Side-chain changes in a nanobody modelled against an oomycete cullin neddylation domain

The starting design was a 116-residue nanobody that sat with its three CDR loops and part of its framework against a cullin neddylation domain-containing protein from Peronosporaceae. All structures and binding outcomes described here were computed, and none was measured. Numbering is sequential along each chain and follows no antibody scheme.

Target sequence: MLTNCSPKVVKVATREVEEDRKMALQASIVRVLKTRRDILEPQLMIEVAEMLVSQFVPTATAIKQNVEILIQKEYLRRHESDPTRFLYAA

Starting design: EVQLVESGGGLVQAGGSLGLSCSASGLDFSKDIMGWYRQAPGKQREFVARILNPAYIYYADTVKGRFTISRDNAKNTVYLQMNSLKPEDTAVYYCSSTDRANREYWGQGTLVTVSS

Backbone model:
């Protein structure tokens, strides 16, 4: 497979980078939740960003989107009376 | 030794206003997530408001628009301004702090009674 500047090849490489980043975000979120068991959203955002700083700088939106994916997969859940508190569920 | 001391609780008529404060000592206040919770008799403690900084302020839906959380880092104090109070706001209000090591600390509470 040759790397070139064609739009098709560039688009495929960009998708692979995005998928790698998504996997890193999800792994980092799960790792934080496994360690903390119970964490507030601002602290989760800080710890995930600190964990990934040498790889890329995640946006708050990307972290929140992947938190929602992980809730749907039942790796974590929101506290019943405090939607900004996350609990490890897996 | 971490200490959180709430004050400002009391009796107020429905529709009135009351300001709570919480003085913190023994912690690195400016980096902590500060919060208010409340517990009515026979009920579970519930979240009211939380603040880290102006970009991270959260309210429970039941108080949004009526309550305002703020902090003064120079005074190591967090505030809860409560407006348009209702009888269902009657509870013991607790101050909380969560530090960078994810440890939580709690005050002893201050009673707020809203009469109809």
């Amino acid at each position: 497979m040759l790397t070139n500047c064609s739009p098709k090849v560039v688009k495929v490489a960009t998708r692979e980078v995005e998928e790698d980043r998504k996997m890193a975000l999800q792994a980092s979120i799960v790792r934080v939740l496994k360690t903390r068991r119970d964490i507030l959203e601002p602290q989760l955002m800080i710890e995930v960003a600190e964990m990934l700083v040498s790889q890329f700088v995640p946006t708050a939106t990307a972290i929140k989107q992947n938190v929602e994916i992980l809730i749907q997969k039942e790796y974590l859940r929101r506290h019943e009376s405090d939607p900004t508190r996350f609990l490890y569920a897996a | 030794e971490v200490q959180l001391v709430e004050s400002g609780g009391g009796l107020v008529q429905a529709g009135g206003s009351l300001g709570l404060s919480c003085s913190a000592s023994g912690l690195d206040f400016s980096k902590d997530i500060m919060g208010w919770y409340r517990q009515a008799p026979g009920k579970q403690r519930e979240f009211v408001a939380r603040i880290l900084n102006p970009a991270y302020i959260y309210y429970a839906d039941t108080v949004k628009g009526r309550f305002t959380i703020s902090r003064d880092n120079a005074k190591n104090t967090v505030y809860l301004q409560m407006n348009s109070l209702k009888p269902e706001d009657t509870a013991v209000y607790y101050c909380s702090s969560t530090d960078r090591a994810n440890r939580e600390y709690w005050g002893q509470g201050t009673l707020v009674t809203v009469s109809s």

At the centre, binder Ile33, Leu52, Tyr56 and Thr98 gathered around target Leu40 and Pro42, where a strand leads into a helix, and binder Tyr58 hydrogen-bonded to target Glu41. On one side, binder Tyr37, Phe47, Arg50 and Glu104 met the target stretch from Asp82 to Arg85. On the other, CDR3 residues 100 to 102 reached target Arg36, Asp38, Gln43 and Glu50. Each candidate was made from, and compared with, the best design so far, called the working design.

With the starting design as the baseline, Tyr56Phe and Arg100Tyr sharply lowered predicted affinity, and no reliable pose emerged. In CDR2, Tyr56 had rested on target Pro42. In CDR3, Arg100 had formed a salt bridge with target Glu50 and a backbone hydrogen bond to Gln43. Tyrosine cannot supply that positive charge, a plausible cost, although the changes were not separated.

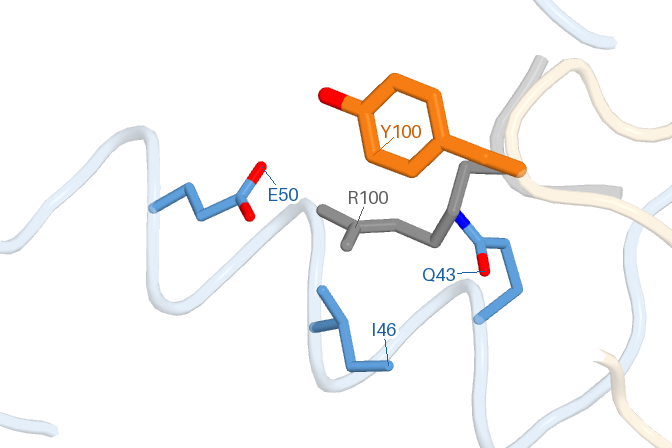
Arg100Tyr near target Gln43, Ile46 and Glu50, with the old side chain in gray, the new one in orange and target residues in blue. Here and below, any dashes link polar atoms that lie close in one sampled model; the text goes by what most predictions agree on, which may be fewer bonds.

The candidate with Leu52Phe, Tyr58Val and Thr98Val was likely a poorer binder than the working design. Phe52 only grazed target Pro42, against which leucine had packed. Val58 kept target Thr84 but gave up tyrosine's contact with Pro42 and hydrogen bond to Glu41. Val98 still lay on target Leu40, and binder Phe47 gained target Pro83. Thinner coverage of Glu41 and Pro42 may explain the decline.

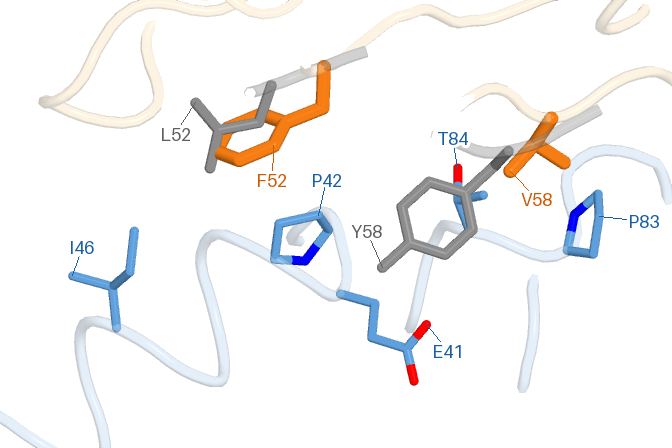
Tyr58Val and Leu52Phe with target Glu41, Pro42, Ile46, Pro83 and Thr84.

Predicted binding with Asp28Asn and Ala101Pro worsened greatly, leaving the placement uncertain. Asp28, in CDR1, had made no lasting target contact, whereas Ala101 had formed a backbone hydrogen bond to target Arg36. Proline lacks an amide hydrogen and restricts the backbone, so it may have distorted this part of CDR3.

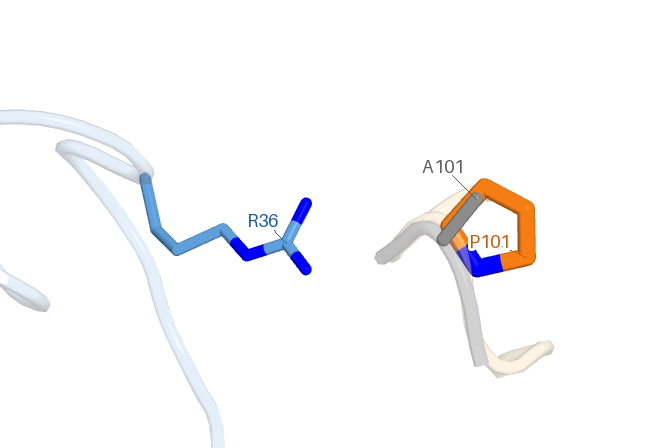
Ala101Pro beside target Arg36.

When it came to Ala101Tyr and Glu104Asp, modelled binding got much worse, and the nanobody found no dependable position. Tyrosine added considerable bulk where alanine had bonded through the backbone to target Arg36. Aspartate kept the charge of Glu104 but, being one carbon shorter, may not have reached its salt-bridge partner, target Arg85.

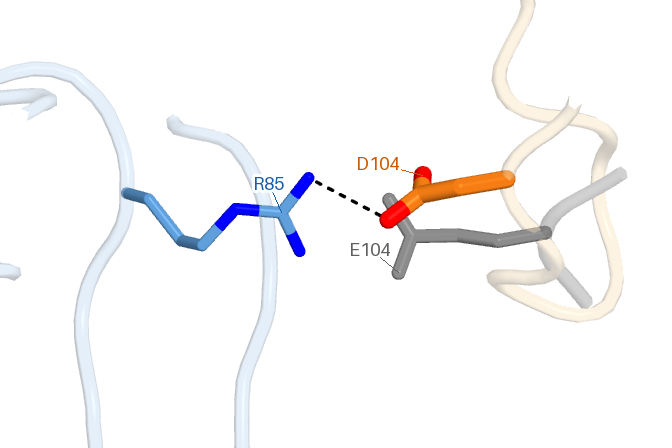
Glu104Asp beside target Arg85.

Computed against the working design, Tyr56Ala, Thr98Ala and Glu104Asp were strongly negative for binding and gave no trustworthy pose. All three shortened a contacting side chain: Tyr56 had covered target Pro42, Thr98 had touched Leu40, and Glu104 had paired with Arg85. The alanines probably left nonpolar surface uncovered, but the loss could not be apportioned.

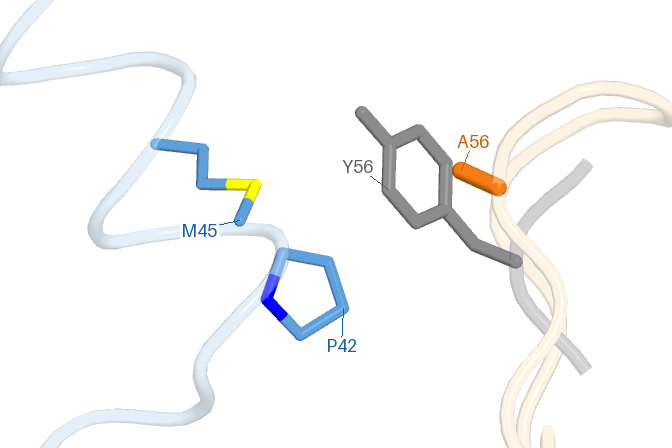
Tyr56Ala with target Pro42 and Met45.

Relative to the working design, Thr98Val and Arg100Tyr lowered predicted affinity. Val98 kept the contact with target Leu40, but Tyr100 lost both links to Gln43 and Glu50 and merely brushed Arg36. Binder Ala101 and Asn102 also lost their contacts with target Arg36. Framework residues Tyr37 and Phe47 gained contacts around target Ser81, Asp82 and Thr84, apparently too little to offset a loosened CDR3.

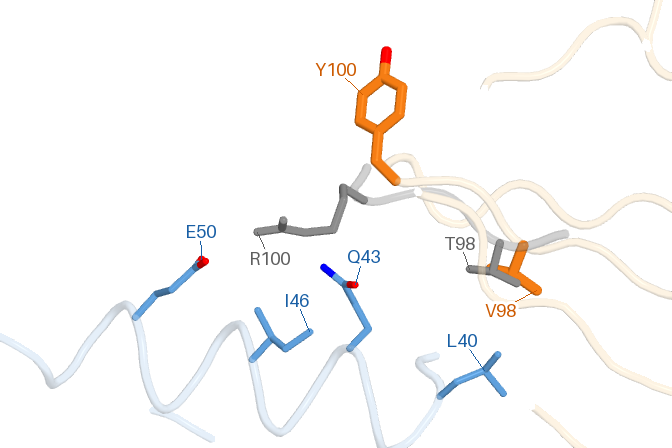
Arg100Tyr and Thr98Val with target Leu40, Gln43, Ile46 and Glu50.

The candidate with Asp32Ser and Tyr56Phe was likely a better binder, and became the working design. Phe56 stayed on target Pro42 and also reached Met45, nonpolar neighbours that suit a ring without a hydroxyl. Binder Phe47 gained a backbone-to-backbone hydrogen bond with target Ser81. Position 32, in CDR1, made no persistent contact before or after, though removing its charge could have helped indirectly near a site with several acidic residues.

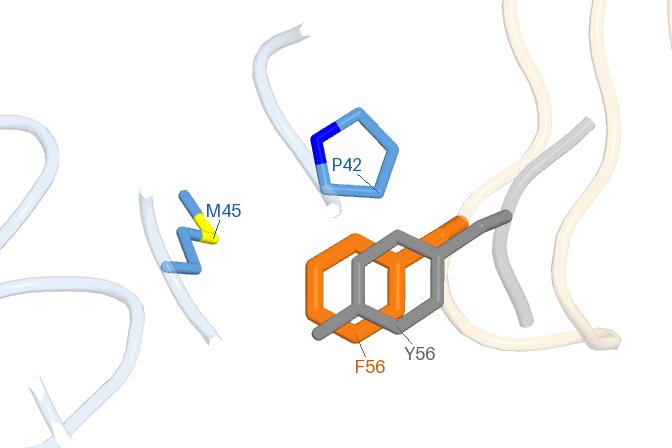
Tyr56Phe with target Pro42 and Met45.

Modelled binding with Thr98Met and Asp99Gln worsened markedly, and no convincing complex formed. Thr98 had sat against target Leu40, while Asp99 had only skimmed Gln43. Both CDR3 replacements were longer, and methionine may have overfilled a space suited to a compact, branched side chain.

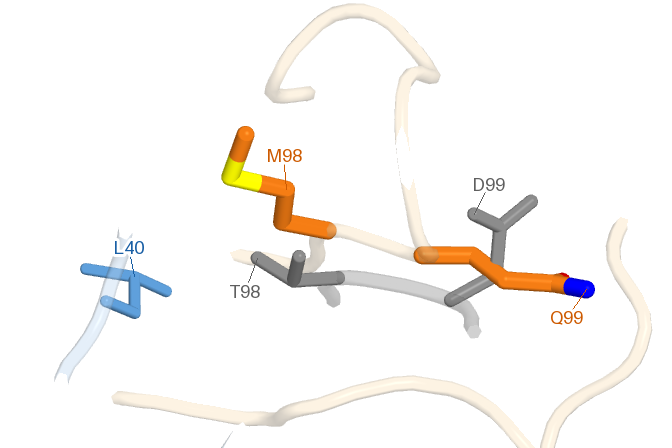
Thr98Met and Asp99Gln near target Leu40.

As for Phe56Tyr, Tyr58Val and Thr98Val, predicted binding got better, and all three were carried forward alongside Ser32. The restored Tyr56 left target Met45 but hydrogen-bonded to Glu41 and packed against Glu41, Pro42 and Thr84. Tyr58 had covered those same residues, and valine retained only Thr84, so position 56 seemed to take over much of its role. Val98 offered target Leu40 a wholly nonpolar side chain of threonine's shape. Binder Arg50 gained packing on target Thr84, and binder Phe47 traded its bond to target Ser81 for contact with Pro83.

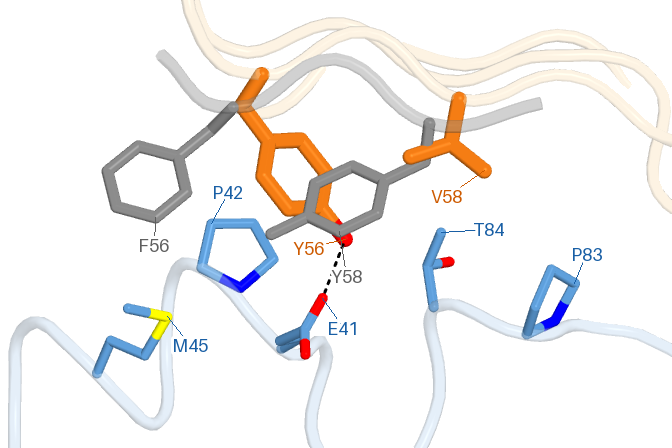
Phe56Tyr and Tyr58Val with target Glu41, Pro42, Met45, Pro83 and Thr84.

Computed against this working design, Tyr56Gln and Asn102Tyr were heavily negative for binding, with the pose unresolved. Glutamine can hydrogen-bond but lacks the flat ring that had spanned target Glu41, Pro42 and Thr84. Asn102 had lain against target Arg36 and bonded to the backbone of Asp38, an arrangement that a much larger tyrosine might not reproduce.

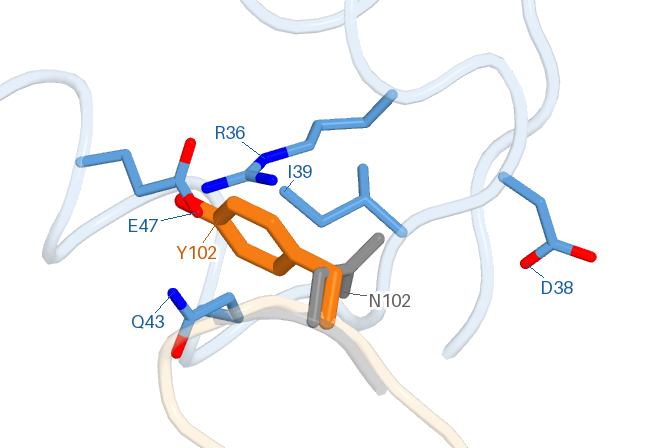
Asn102Tyr, laid onto the earlier design's pose, with target Arg36, Asp38, Ile39, Gln43 and Glu47.

With the working design as the baseline, Ile33Phe and Arg50His lowered expected affinity steeply and yielded no credible placement. Ile33, in CDR1, had nestled among target Leu40, Pro42 and Gln43, where phenylalanine may have been too large. Arg50, in CDR2, had packed on target Leu40 and Thr84, hydrogen-bonded to Thr84 and formed a salt bridge with Asp82. Histidine, shorter and mostly neutral, was unlikely to replace all this, even if it eased repulsion from target Arg85.

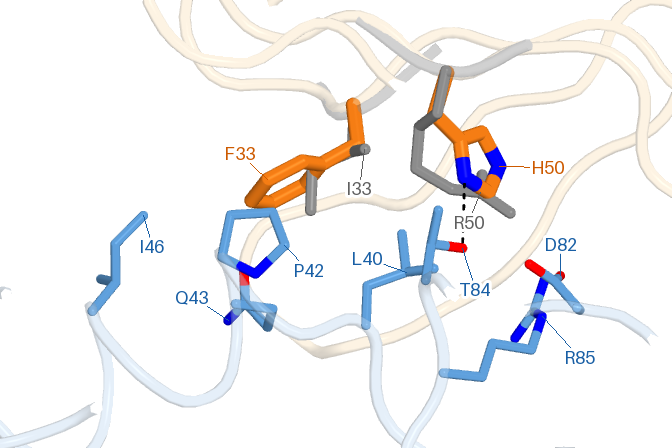
Arg50His and Ile33Phe with target Leu40, Pro42, Gln43, Ile46, Asp82, Thr84 and Arg85.

The candidate with Ile33Val and Leu52Arg was likely a far poorer binder, and its position could not be established. Valine removed a carbon from the side chain touching target Leu40, Pro42 and Gln43. Leu52 by then made only glancing contact with Pro42, but arginine brought a charge to that nonpolar patch. Either change could have been responsible.

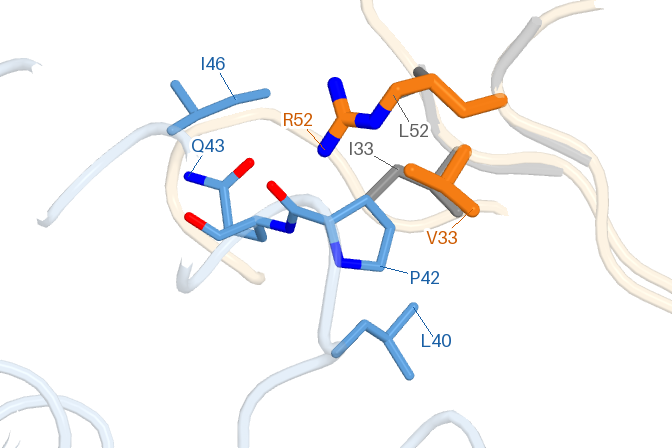
Ile33Val and Leu52Arg, laid onto the earlier design's pose, with target Leu40, Pro42, Gln43 and Ile46.

Predicted binding with Leu52Ile and Tyr56Leu worsened substantially, again without a reliable pose. Isoleucine altered the branching of a residue that scarcely met target Pro42. Leucine at 56 removed both the hydrogen bond to target Glu41 and the ring over Pro42 and Thr84, suggesting that hydrophobicity alone was insufficient there.

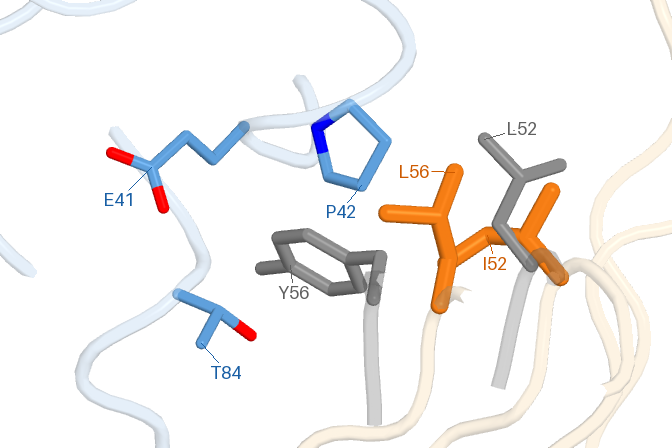
Tyr56Leu and Leu52Ile with target Glu41, Pro42 and Thr84.

When it came to Lys31Arg and Leu52Phe, modelled binding got better, and both entered the working design. Where leucine had grazed target Pro42, Phe52 packed against it and extended to Ile46 on the same helix, plausibly burying more nonpolar surface. Neither lysine nor arginine at 31, in CDR1, held a stable contact, and that change's contribution was not isolated.

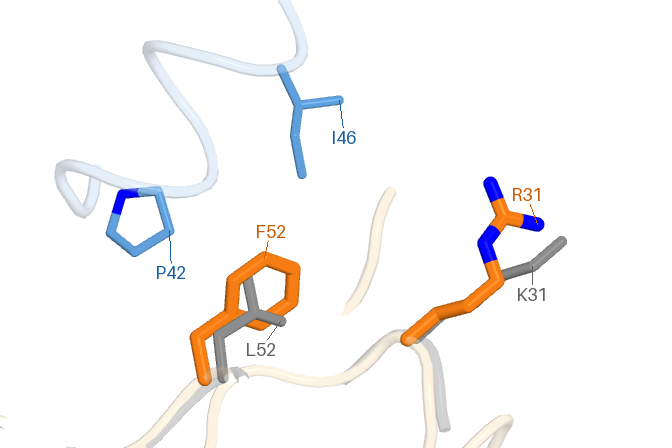
Leu52Phe and Lys31Arg with target Pro42 and Ile46.

Computed against the updated working design, Asp99Gly and Arg100Lys were strongly negative for binding. Position 99 still just brushed target Gln43, but Lys100, despite its positive charge, kept neither the salt bridge with Glu50 nor the backbone bond to Gln43. Binder Arg50 lost its packing on target Thr84, and binder Phe52 lost target Ile46. Arginine's reach and forked tip may have mattered, or glycine may have made the loop too flexible.

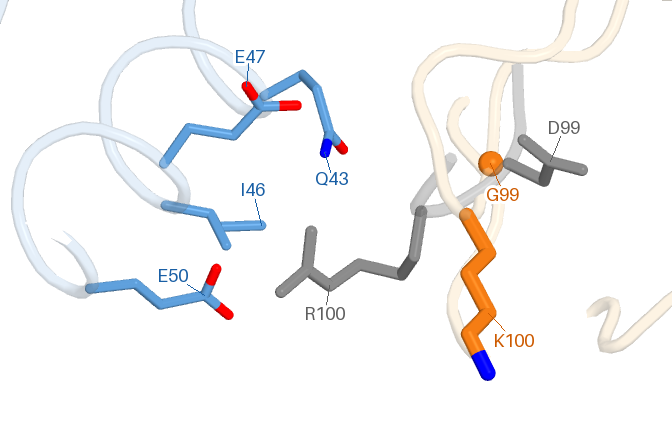
Arg100Lys and Asp99Gly with target Gln43, Ile46, Glu47 and Glu50.

Relative to the working design, Val58Leu, Asp99Asn and Ala101Val greatly lowered predicted affinity. The three positions kept their respective contacts with target Thr84, Gln43 and Arg36, but binder Arg50 and Tyr56 both stopped packing on Thr84. Leucine may have crowded these neighbours, although the contacts did not fully explain so large a drop.

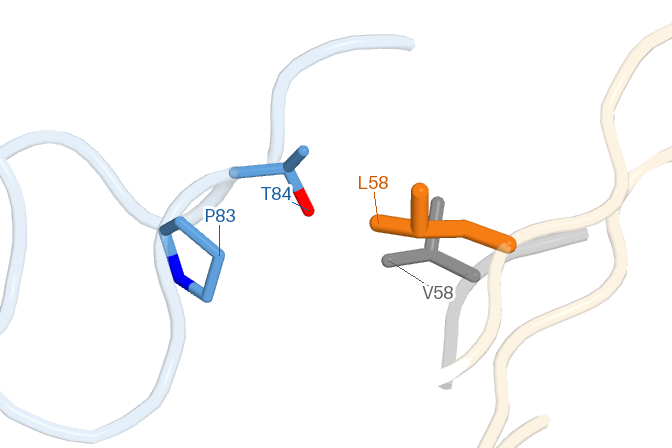
Val58Leu with target Pro83 and Thr84.

The candidate with Phe52Asn, Tyr56Leu and Ala101Pro was likely a much poorer binder and had no well-defined pose. It removed both rings from around target Pro42, put a small polar side chain by Ile46 and forfeited the hydrogen bond from position 56 to Glu41. Proline may also have disturbed the backbone bond to target Arg36.

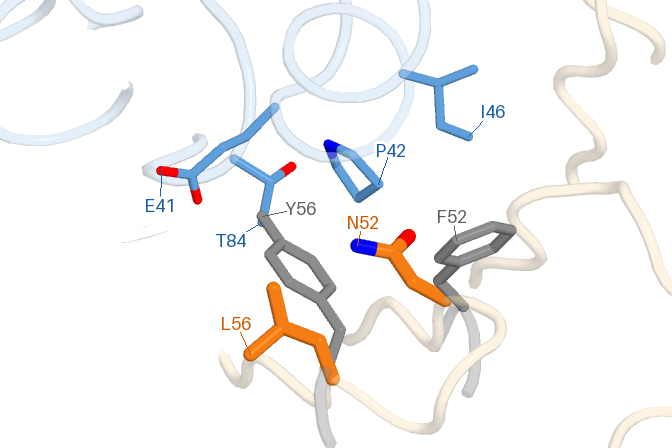
Tyr56Leu and Phe52Asn, laid onto the earlier design's pose, with target Glu41, Pro42, Ile46 and Thr84.

Expected binding with Phe52Tyr and Asn102Glu worsened severely, and the placement was again doubtful. Tyrosine added a hydroxyl to the ring lying on nonpolar target Pro42 and Ile46. Glutamate might have paired with target Arg36, but it cannot donate a hydrogen bond to the Asp38 backbone as asparagine can, and it brought like charge near that aspartate.

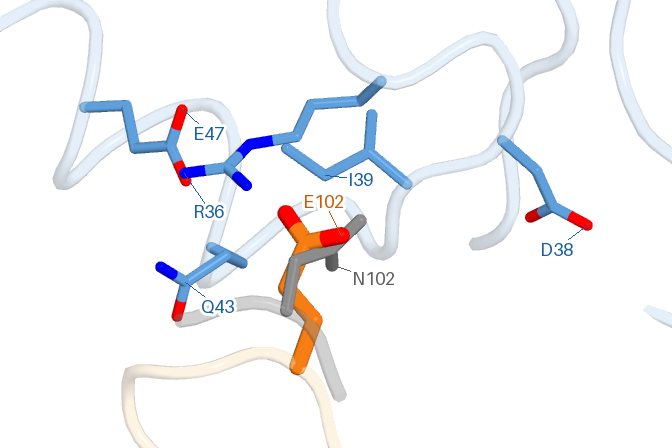
Asn102Glu with target Arg36, Asp38, Ile39, Gln43 and Glu47.

The best design overall carried Lys31Arg, Asp32Ser, Leu52Phe, Tyr58Val and Thr98Val. It was predicted to bind far better than the starting design, with a confidently modelled interface. Its last three changes had together lowered predicted binding in the starting background, so their value apparently depended on positions 31 and 32, in a way that direct contacts did not explain.

Final design: EVQLVESGGGLVQAGGSLGLSCSASGLDFSRSIMGWYRQAPGKQREFVARIFNPAYIVYADTVKGRFTISRDNAKNTVYLQMNSLKPEDTAVYYCSSVDRANREYWGQGTLVTVSS

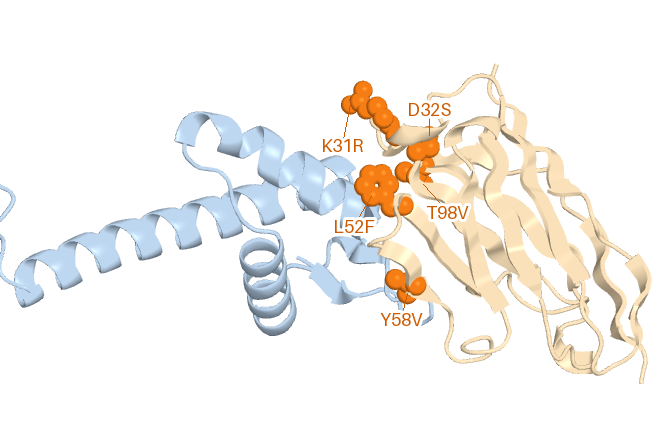
The whole final complex, with the target in pale blue, the binder in pale orange and side chains that differ from the start as orange spheres.

Overall, the predictions favored close nonpolar packing on target Leu40, Pro42 and Ile46, supplied by binder Ile33, a compact Val98 and Phe52. They favored an aromatic ring at binder position 56, with tyrosine bonding to target Glu41 when a small Val58 lay beside it on Thr84. Around this centre, they favored keeping three salt bridges from binder to target: Arg50 to Asp82, Arg100 to Glu50 and Glu104 to Arg85. Binder Ala101 and Asn102 held target Arg36 and Asp38, while framework Tyr37 and Phe47, never varied, met target Asp82, Pro83 and Arg85.

Because changes always came in groups, the cautions are inferences. The predictions argued against resizing binder Ile33, placing polar groups at 52, removing the ring at 56, using alanine or methionine at 98, replacing Asp99 or Asn102, and putting proline or added bulk at 101. They also disfavored altering the salt-bridging side chains, even when the replacement kept the same charge.